Student: The target is 3-methyl-2-oxobutanoate hydroxymethyltransferase from Verrucomicrobiota.

Target sequence: MNLKENLISAKNRGYRQSWLTAYDYPSARLLDESGIDLILVGDSLGMVVLGQKDTIDVTLDEIIHHLKAVRRGVTRAPVAADLPFGTYATPDQALASSICLIDAGADAVKLEGALPEQASLLTSRGIAVIGHLGMLPQQVREEGGYHRKGKTETEAESLIRSALDLQSAGCCALVLELVEVALSKEISMKLDIPTIGIGSGNSCDGQILVTSDLIGLQPWFRPSFVKPKADLATPFRNAVKEFISDVQTTPSP

Starting minibinder: MEARIYAVQLKNGKYLAIIYRAGDDWYVILAKISKSGSVISAEELDKKFSSFEEALKAARELLKEKQ

This is the structural model for those sequences.
């Protein structure tokens, strides 16, 4: 059974998906051993690995670099990779970029926006595609920040139409980012493929988070919708302080 | 389980030719790549090929034309 068939089957039996990001071998291995349902090599690496203000400068080579590292650590879970900004403006460009990701070890690719022509070409060639609707991080500069989506009836109707179009194009799942809670529920009920929420309420068919947000590794920023499961910045800092103290208290020759 | 795409990539300066199989057919894409390795633009040949060797020959000819 292929990835799309597995995801639809899981939705039909009420199994809710848990997806997390990874960018390196150790985190990927730990996620896979912990039983995560899918690992995403996200363009969010621009922010949480590279320290950039948004994702827009992330390149295809950078995604491939981190994807290869993640792939080495994963033996069970599917691995998806983001198509970075500027690499899928046309169907043929999307296809070329996606084949590069698949060749580097991705089981699926993720693209942002209502791009059924790109999605349709990819799926017609046997590439698993995850769509992404709602807040589109690759459009953050044009929109002036992160904003919740689906607040008006016109916007809600547009999001529903886009979700149906991406399903018809052959997408295996849709990420819904910062979509109104009631709208996310409605989209989830209308689709056969699973919806995977981030900041979109508890009615989606699964959830995705950035792993560093979940484990509290970057305390200087945390999205309001995240309830961290750990505070790893604290034991990290403490271990560093203990090492410094050990070095400073070790007798000089 | 979905079959993985088998692909071969050939580079020639700022151009990349991708040869891949989907179903029983072989395809060729010619792409332009940036200095950072991102695909800037691409065009899939309108022709399908029945063998890897014919697709490879077409890909090599396309790359030669771009130099």
């Amino acid at each position: 059974m292929n990835l799309k068939e597995n995801l639809i089957s899981a939705k039909n039996r009420g199994y809710r998906q848990s997806w997390l990001t990874a960018y390196d071998y150790p985190s990927a291995r730990l996620l896979d051993e912990s039983g995560i349902d899918l690992i995403l090599v996200g363009d969010s690496l621009g922010m949480v690995v590279l320290g950039q203000k948004d994702t827009i400068d992330v390149t295809l080579d950078e995604i491939i670099h981190h994807l290869k590292a993640v792939r080495r650590g994963v033996t069970r879970a599917p691995v998806a990779a983001d198509l970075p900004f500027g690499t899928y403006a046309t169907p043929d460009q999307a296809l070329a970029s996606s084949i590069c990701l698949i060749d580097a070890g991705a089981d699926a690719v993720k693209l942002e926006g209502a791009l059924p022509e790109q999605a349709s070409l990819l799926t017609s060639r046997g590439i698993a595609v995850i769509g992404h609707l709602g807040m589109l991080p690759q459009q953050v500069r044009e929109e002036g920040g992160y904003h919740r989506k689906g607040k008006t009836e016109t916007e809600a109707e547009s999001l529903i139409r886009s979700a149906l179009d991406l399903q018809s194009a052959g997408c295996c799942a849709l990420v819904l980012e910062l979509v109104e809670v009631a709208l996310s529920k409605e989209i989830s009920m209308k689709l056969d493929i699973p919806t995977i929420g981030i900041g979109s309420g508890n009615s989606c068919d699964g959830q995705i988070l950035v792993t560093s947000d979940l484990i509290g590794l970057q305390p200087w920023f945390r999205p309001s919708f995240v309830k961290p499961k750990a505070d790893l910045a604290t034991p990290f800092r403490n271990a560093v302080k203990e090492f410094i103290s050990d070095v400073q208290t070790t007798p000089s020759p | 389980m979905e079959a993985r795409i088998y692909a071969v990539q050939l580079k020639n300066g700022k151009y990349l030719a991708i040869i891949y199989r989907a179903g029983d057919d072989w395809y060729v894409i010619l792409a332009k790549i940036s200095k950072s390795g991102s695909v800037i633009s691409a065009e899939e040949l309108d022709k399908k090929f029945s063998s890897f060797e014919e697709a490879l020959k077409a890909a090599r000819e396309l790359l030669k034309e771009k130099q």

Every structure and binding effect here is computed rather than measured.

How would you classify the binder substitutions Tyr20→Ile and Ala42→His: enhancing, neutral, or detrimental?

Tutor: Strongly detrimental to predicted affinity. Originally, Tyr20 on the binder's second strand lies against target Ile99 and hydrogen-bonds to target Arg125, while Ala42 on its fourth strand touches target Asp92. Isoleucine lacks tyrosine's hydroxyl and histidine needs more room than alanine, but no reliable pose emerges to show which matters.

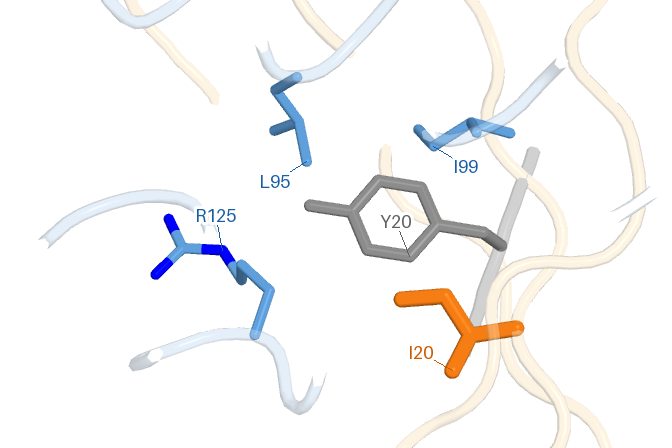
Tyr20→Ile near target Leu95, Ile99 and Arg125, with the old side chain gray, the new orange and the target's residues blue. Dashes in these pictures mark polar contacts in a single prediction; a bond that most other predictions lack is treated as absent in the text.

Student: Would Ser36→Tyr with Glu44→Val outcompete the running best?

Tutor: No, it is predicted to lose badly. Binder loop position 36 touches target Thr59 either way. On the fourth strand, valine keeps Glu44's backbone hydrogen bond to target Asp92 but forfeits its salt bridge with target Arg125, a plausible cost. Binder Arg4 also loses its salt bridge with target Asp107.

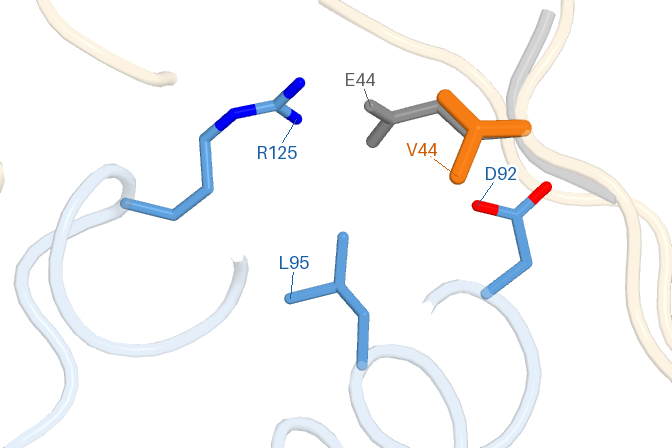
Glu44→Val beside target Asp92, Leu95 and Arg125.

Student: Would you keep or drop Tyr27→Asp with Gly37→His?

Tutor: Drop it; modelled binding suffers. The new loop histidine rests against target Asp61, but on the third strand aspartate gives up tyrosine's contact with target Arg125. That loss may outweigh the gain.

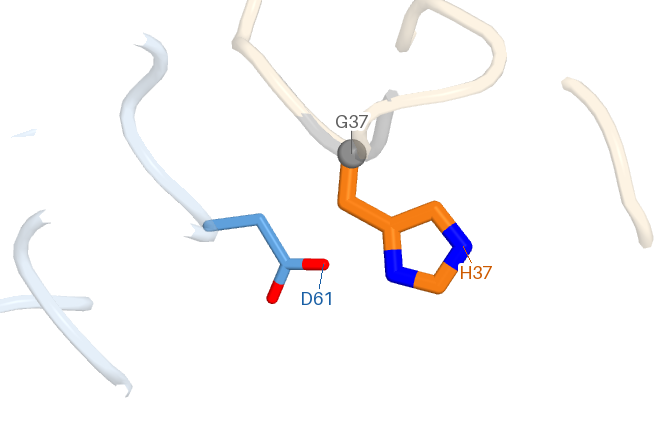
Gly37→His beside target Asp61.

Student: How would you classify Gln9→Gly with Ile40→Val?

Tutor: Neutral in the prediction, so the starting design stays. The binder's first strand loses a hydrogen bond to target Asp103, which appears dispensable. Binder position 40 bonds to target Gln93 through its backbone, which valine does too.

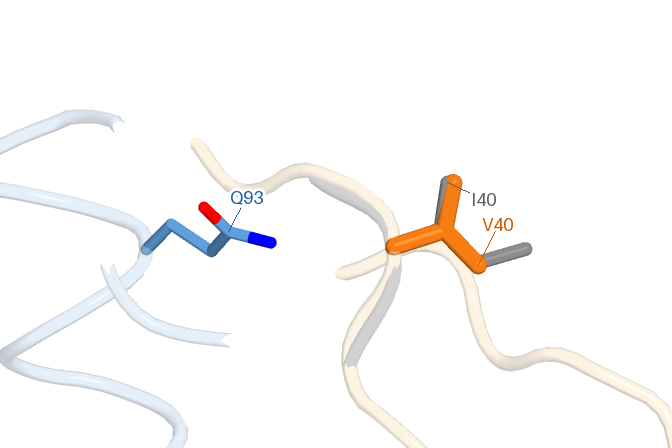
Ile40→Val beside target Gln93.

Student: Would Glu2→Ala with Ile18→Met beat the running best?

Tutor: No, it is expected to lose. Alanine gives up the binder loop's contact with target Asn2, while methionine on the second strand meets target Ala96 and Ile99 just as isoleucine does. A rigid, branched side chain may suit that hydrophobic patch better, but the contacts don't settle it.

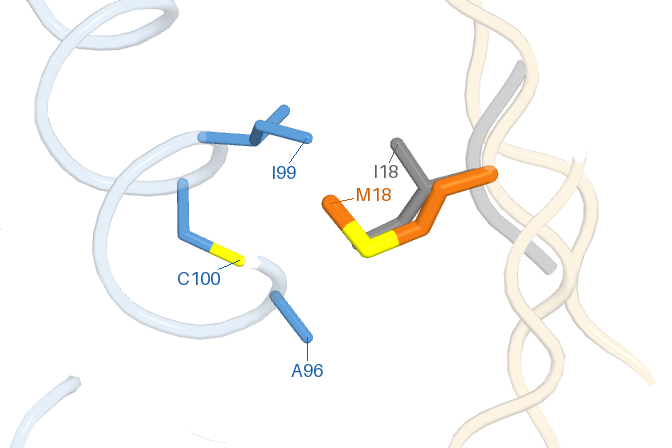
Ile18→Met near target Ala96, Ile99 and Cys100.

Student: Keep or drop Arg4→Val with Tyr20→Ala?

Tutor: Drop it; predicted binding suffers greatly, and the binder cannot be placed with confidence. In the running best, Arg4 reaches from a loop to target Asp107 and the backbone of target Ala106. Valine's side chain can make neither polar bond, and alanine cannot replace the ring against target Ile99 and Arg125. Either loss could be responsible.

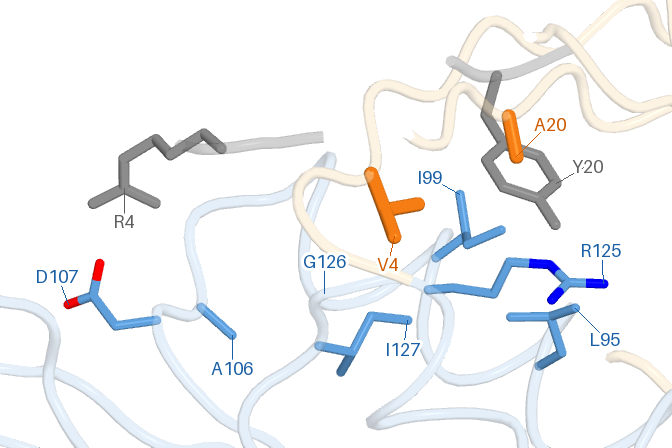
Arg4→Val and Tyr20→Ala overlaid on the earlier pose, with target residues including Ile99, Ala106, Asp107 and Arg125.

Student: Is Gln9→Leu with Tyr20→Gly enhancing, neutral, or detrimental?

Tutor: Detrimental to computed affinity. Leucine touches target Asp103 without hydrogen-bonding to it, and glycine loses tyrosine's hold on target Ile99 and Arg125. Binder Tyr27 now reaches that isoleucine, perhaps compensating in part, but binder Ala22 loses contact with the arginine.

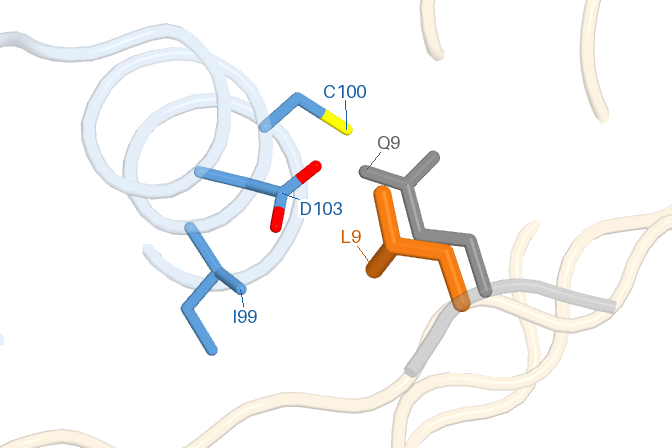
Gln9→Leu near target Ile99, Cys100 and Asp103.

Student: Would Met1→Leu with Val39→Tyr outcompete the running best?

Tutor: No, the prediction puts it far behind. Binder position 1 makes no lasting contact either way. The loop valine sits on target Ala96, while tyrosine also reaches target Leu60, Ser97 and Cys100. However, the pose shifts, and binder Gln9 and Ser38 lose their hydrogen bonds. The ring may be too bulky to fit without displacing the binder.

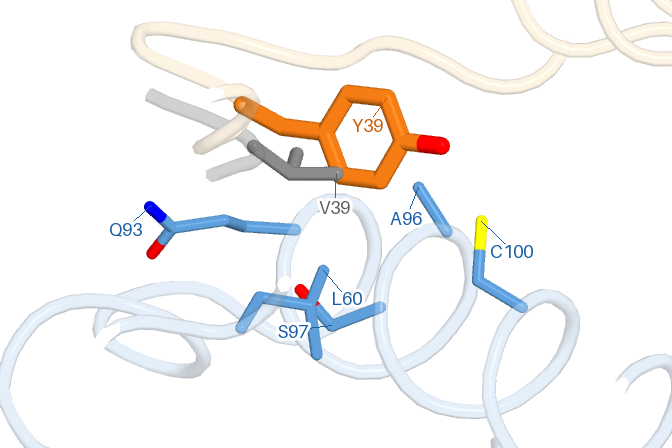
Val39→Tyr among target Leu60, Gln93, Ala96, Ser97 and Cys100.

Student: Would you keep Ala7→Val with Lys48→Pro?

Tutor: Keep it; predicted binding improves, and both substitutions enter the running best. On the first strand, alanine only grazes target Ile99 and Asp103, whereas valine settles against both, plausibly filling a gap. Binder position 48 has no stable target contact, though proline might stiffen its loop, so the credit cannot be divided. The gain comes despite losing binder Arg4's salt bridge.

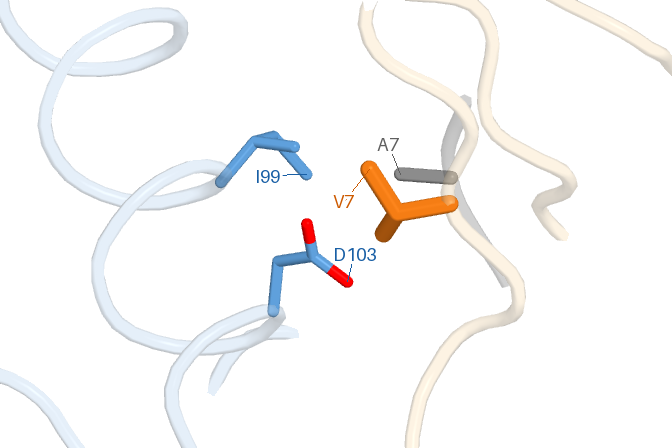
Ala7→Val beside target Ile99 and Asp103.

Student: How would you classify Val7→Ala with Glu44→Ser?

Tutor: Strongly detrimental to modelled affinity. Alanine surrenders the packing just gained. Serine hydrogen-bonds to target Asp92 but has no charge to pair with target Arg125. Both serine and valine at binder position 44 accompany large setbacks, suggesting that this salt bridge matters.

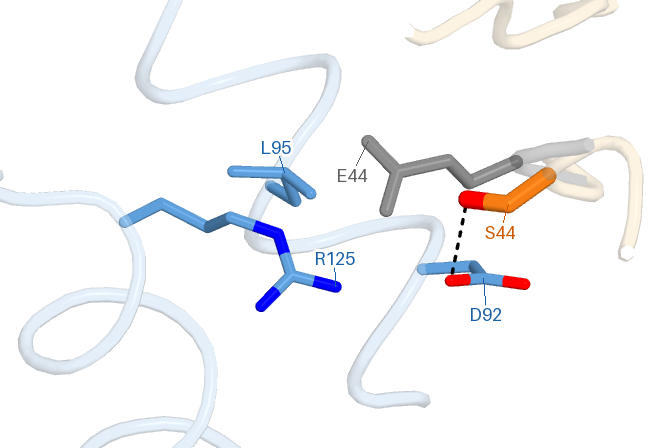
Glu44→Ser near target Asp92, Leu95 and Arg125.

Student: Would Arg4→Lys with Ala42→Asp beat the running best?

Tutor: No, it is expected to lose heavily, with no dependable pose. Lysine preserves the binder loop's positive charge near target Arg71. Binder Ala42 lies just off target Asp92, Gln93 and Ala96, so aspartate could bring crowding and charge repulsion. Limited room would also fit the earlier histidine variant, though neither substitution appears alone.

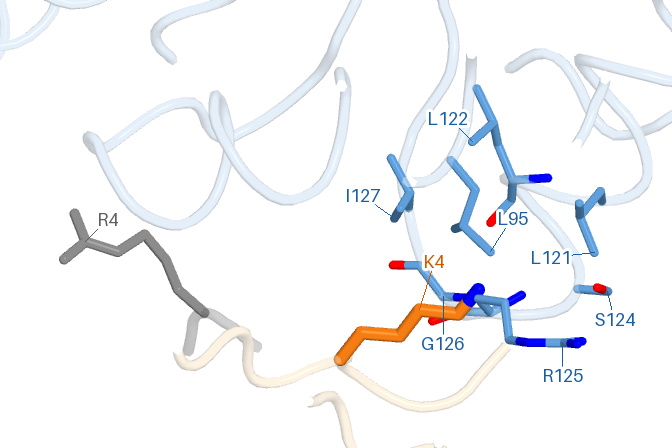
Arg4→Lys overlaid on the earlier pose, with target residues including Arg125, Gly126 and Ile127.

Student: Keep or drop Ala3→Gly with Ser38→Asn?

Tutor: Keep it; computed binding improves, making this the running best. Asparagine retains the binder loop's hydrogen bond to the backbone of target Leu60, and its longer side chain reaches target Thr59 and Thr87. Glycine has no steady partner but may loosen its own loop, where neighbouring Arg4 regains the bridge to target Asp107. Either substitution could contribute.

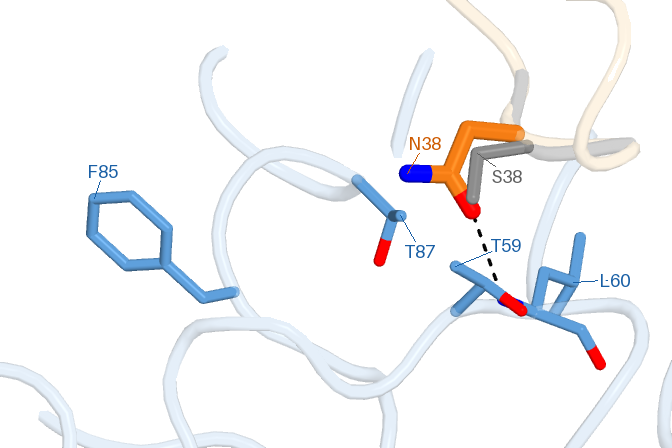
Ser38→Asn among target Thr59, Leu60, Phe85 and Thr87.

Student: What is the effect of Tyr27→Arg with Lys32→Glu?

Tutor: Neutral for predicted affinity, so neither is carried forward. On the third strand, binder position 32 stays clear of the target. The new arginine lies against target Arg125 despite their like charges. Since aspartate there loses the contact, reach may matter more than charge.

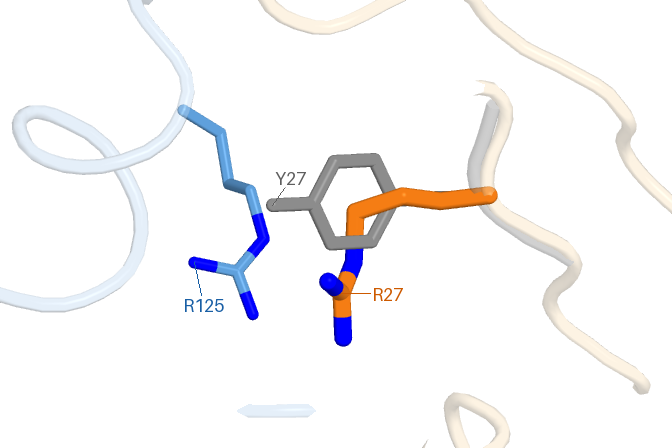
Tyr27→Arg beside target Arg125.

Student: Would Lys32→Glu with Lys57→Glu outcompete the running best?

Tutor: Plausibly not; they are predicted to be evenly matched, and the running best stands. Neither the strand position nor position 57 in the binder's helix engages the target before or after, which probably explains why reversing their charges matters little.

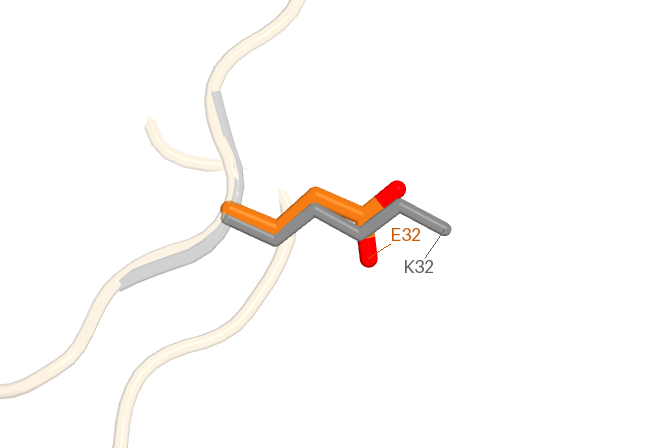
Lys32→Glu, with no target residue close enough to draw.

Student: Would you keep Lys35→Leu with Val39→Phe?

Tutor: Drop it; expected binding suffers severely, and no trustworthy pose emerges. In the running best's loop, Lys35 only brushes target Asp61, while Val39 nestles against target Gln93, Ala96 and Ser97. As with tyrosine, an aromatic ring may overfill that space, although leucine could share the blame.

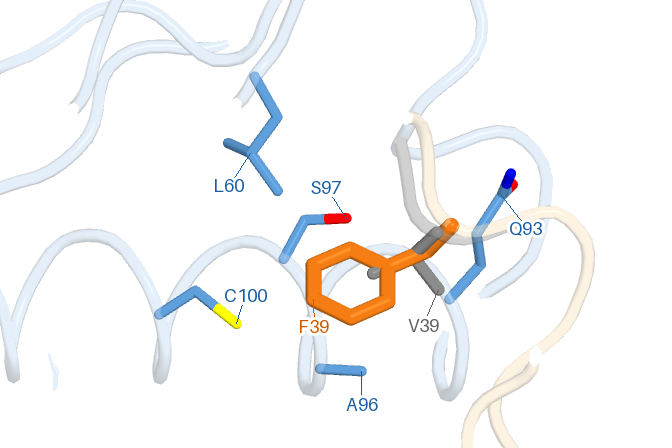
Val39→Phe overlaid on the earlier pose, among target Leu60, Gln93, Ala96, Ser97 and Cys100.

Student: Which design comes out best overall?

Tutor: The one carrying Ala3→Gly, Ala7→Val, Ser38→Asn and Lys48→Pro. It is predicted to bind better than the start, with a confidently modelled interface.

Final sequence: MEGRIYVVQLKNGKYLAIIYRAGDDWYVILAKISKSGNVISAEELDKPFSSFEEALKAARELLKEKQ

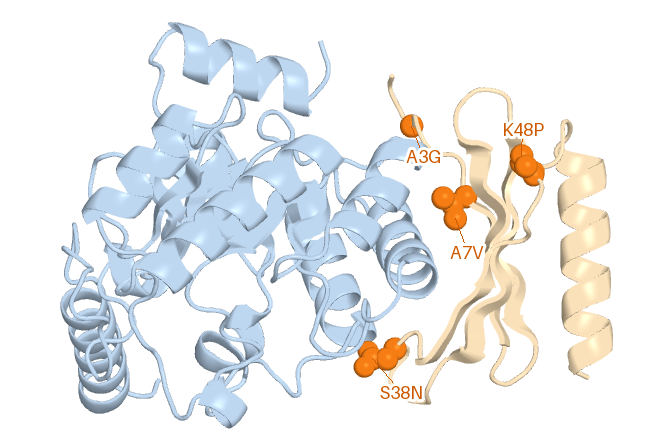
The final complex, with the target pale blue, the binder pale orange and side chains that differ from the start as orange spheres.

Student: What does this target want from a binder?

Tutor: The predictions favor moderately sized hydrophobic side chains, binder Val7, Ile18, Ile29 and Val39, along the target helix bearing Leu95, Ala96 and Ile99. They favor surrounding target Arg125 with a hydrogen-bonding ring at binder Tyr20, an acid at Glu44 and a long side chain at 27. Binder Asn38 offers a polar group to the backbone of target Leu60, while the binder backbone at 39, 40 and 44 bonds to target Gln93 and Asp92.

Because the substitutions come in pairs, each preference is an inference. Still, the predictions argue against removing binder Tyr20 or Glu44, placing aromatic rings at 39, or putting larger or acidic residues at 42.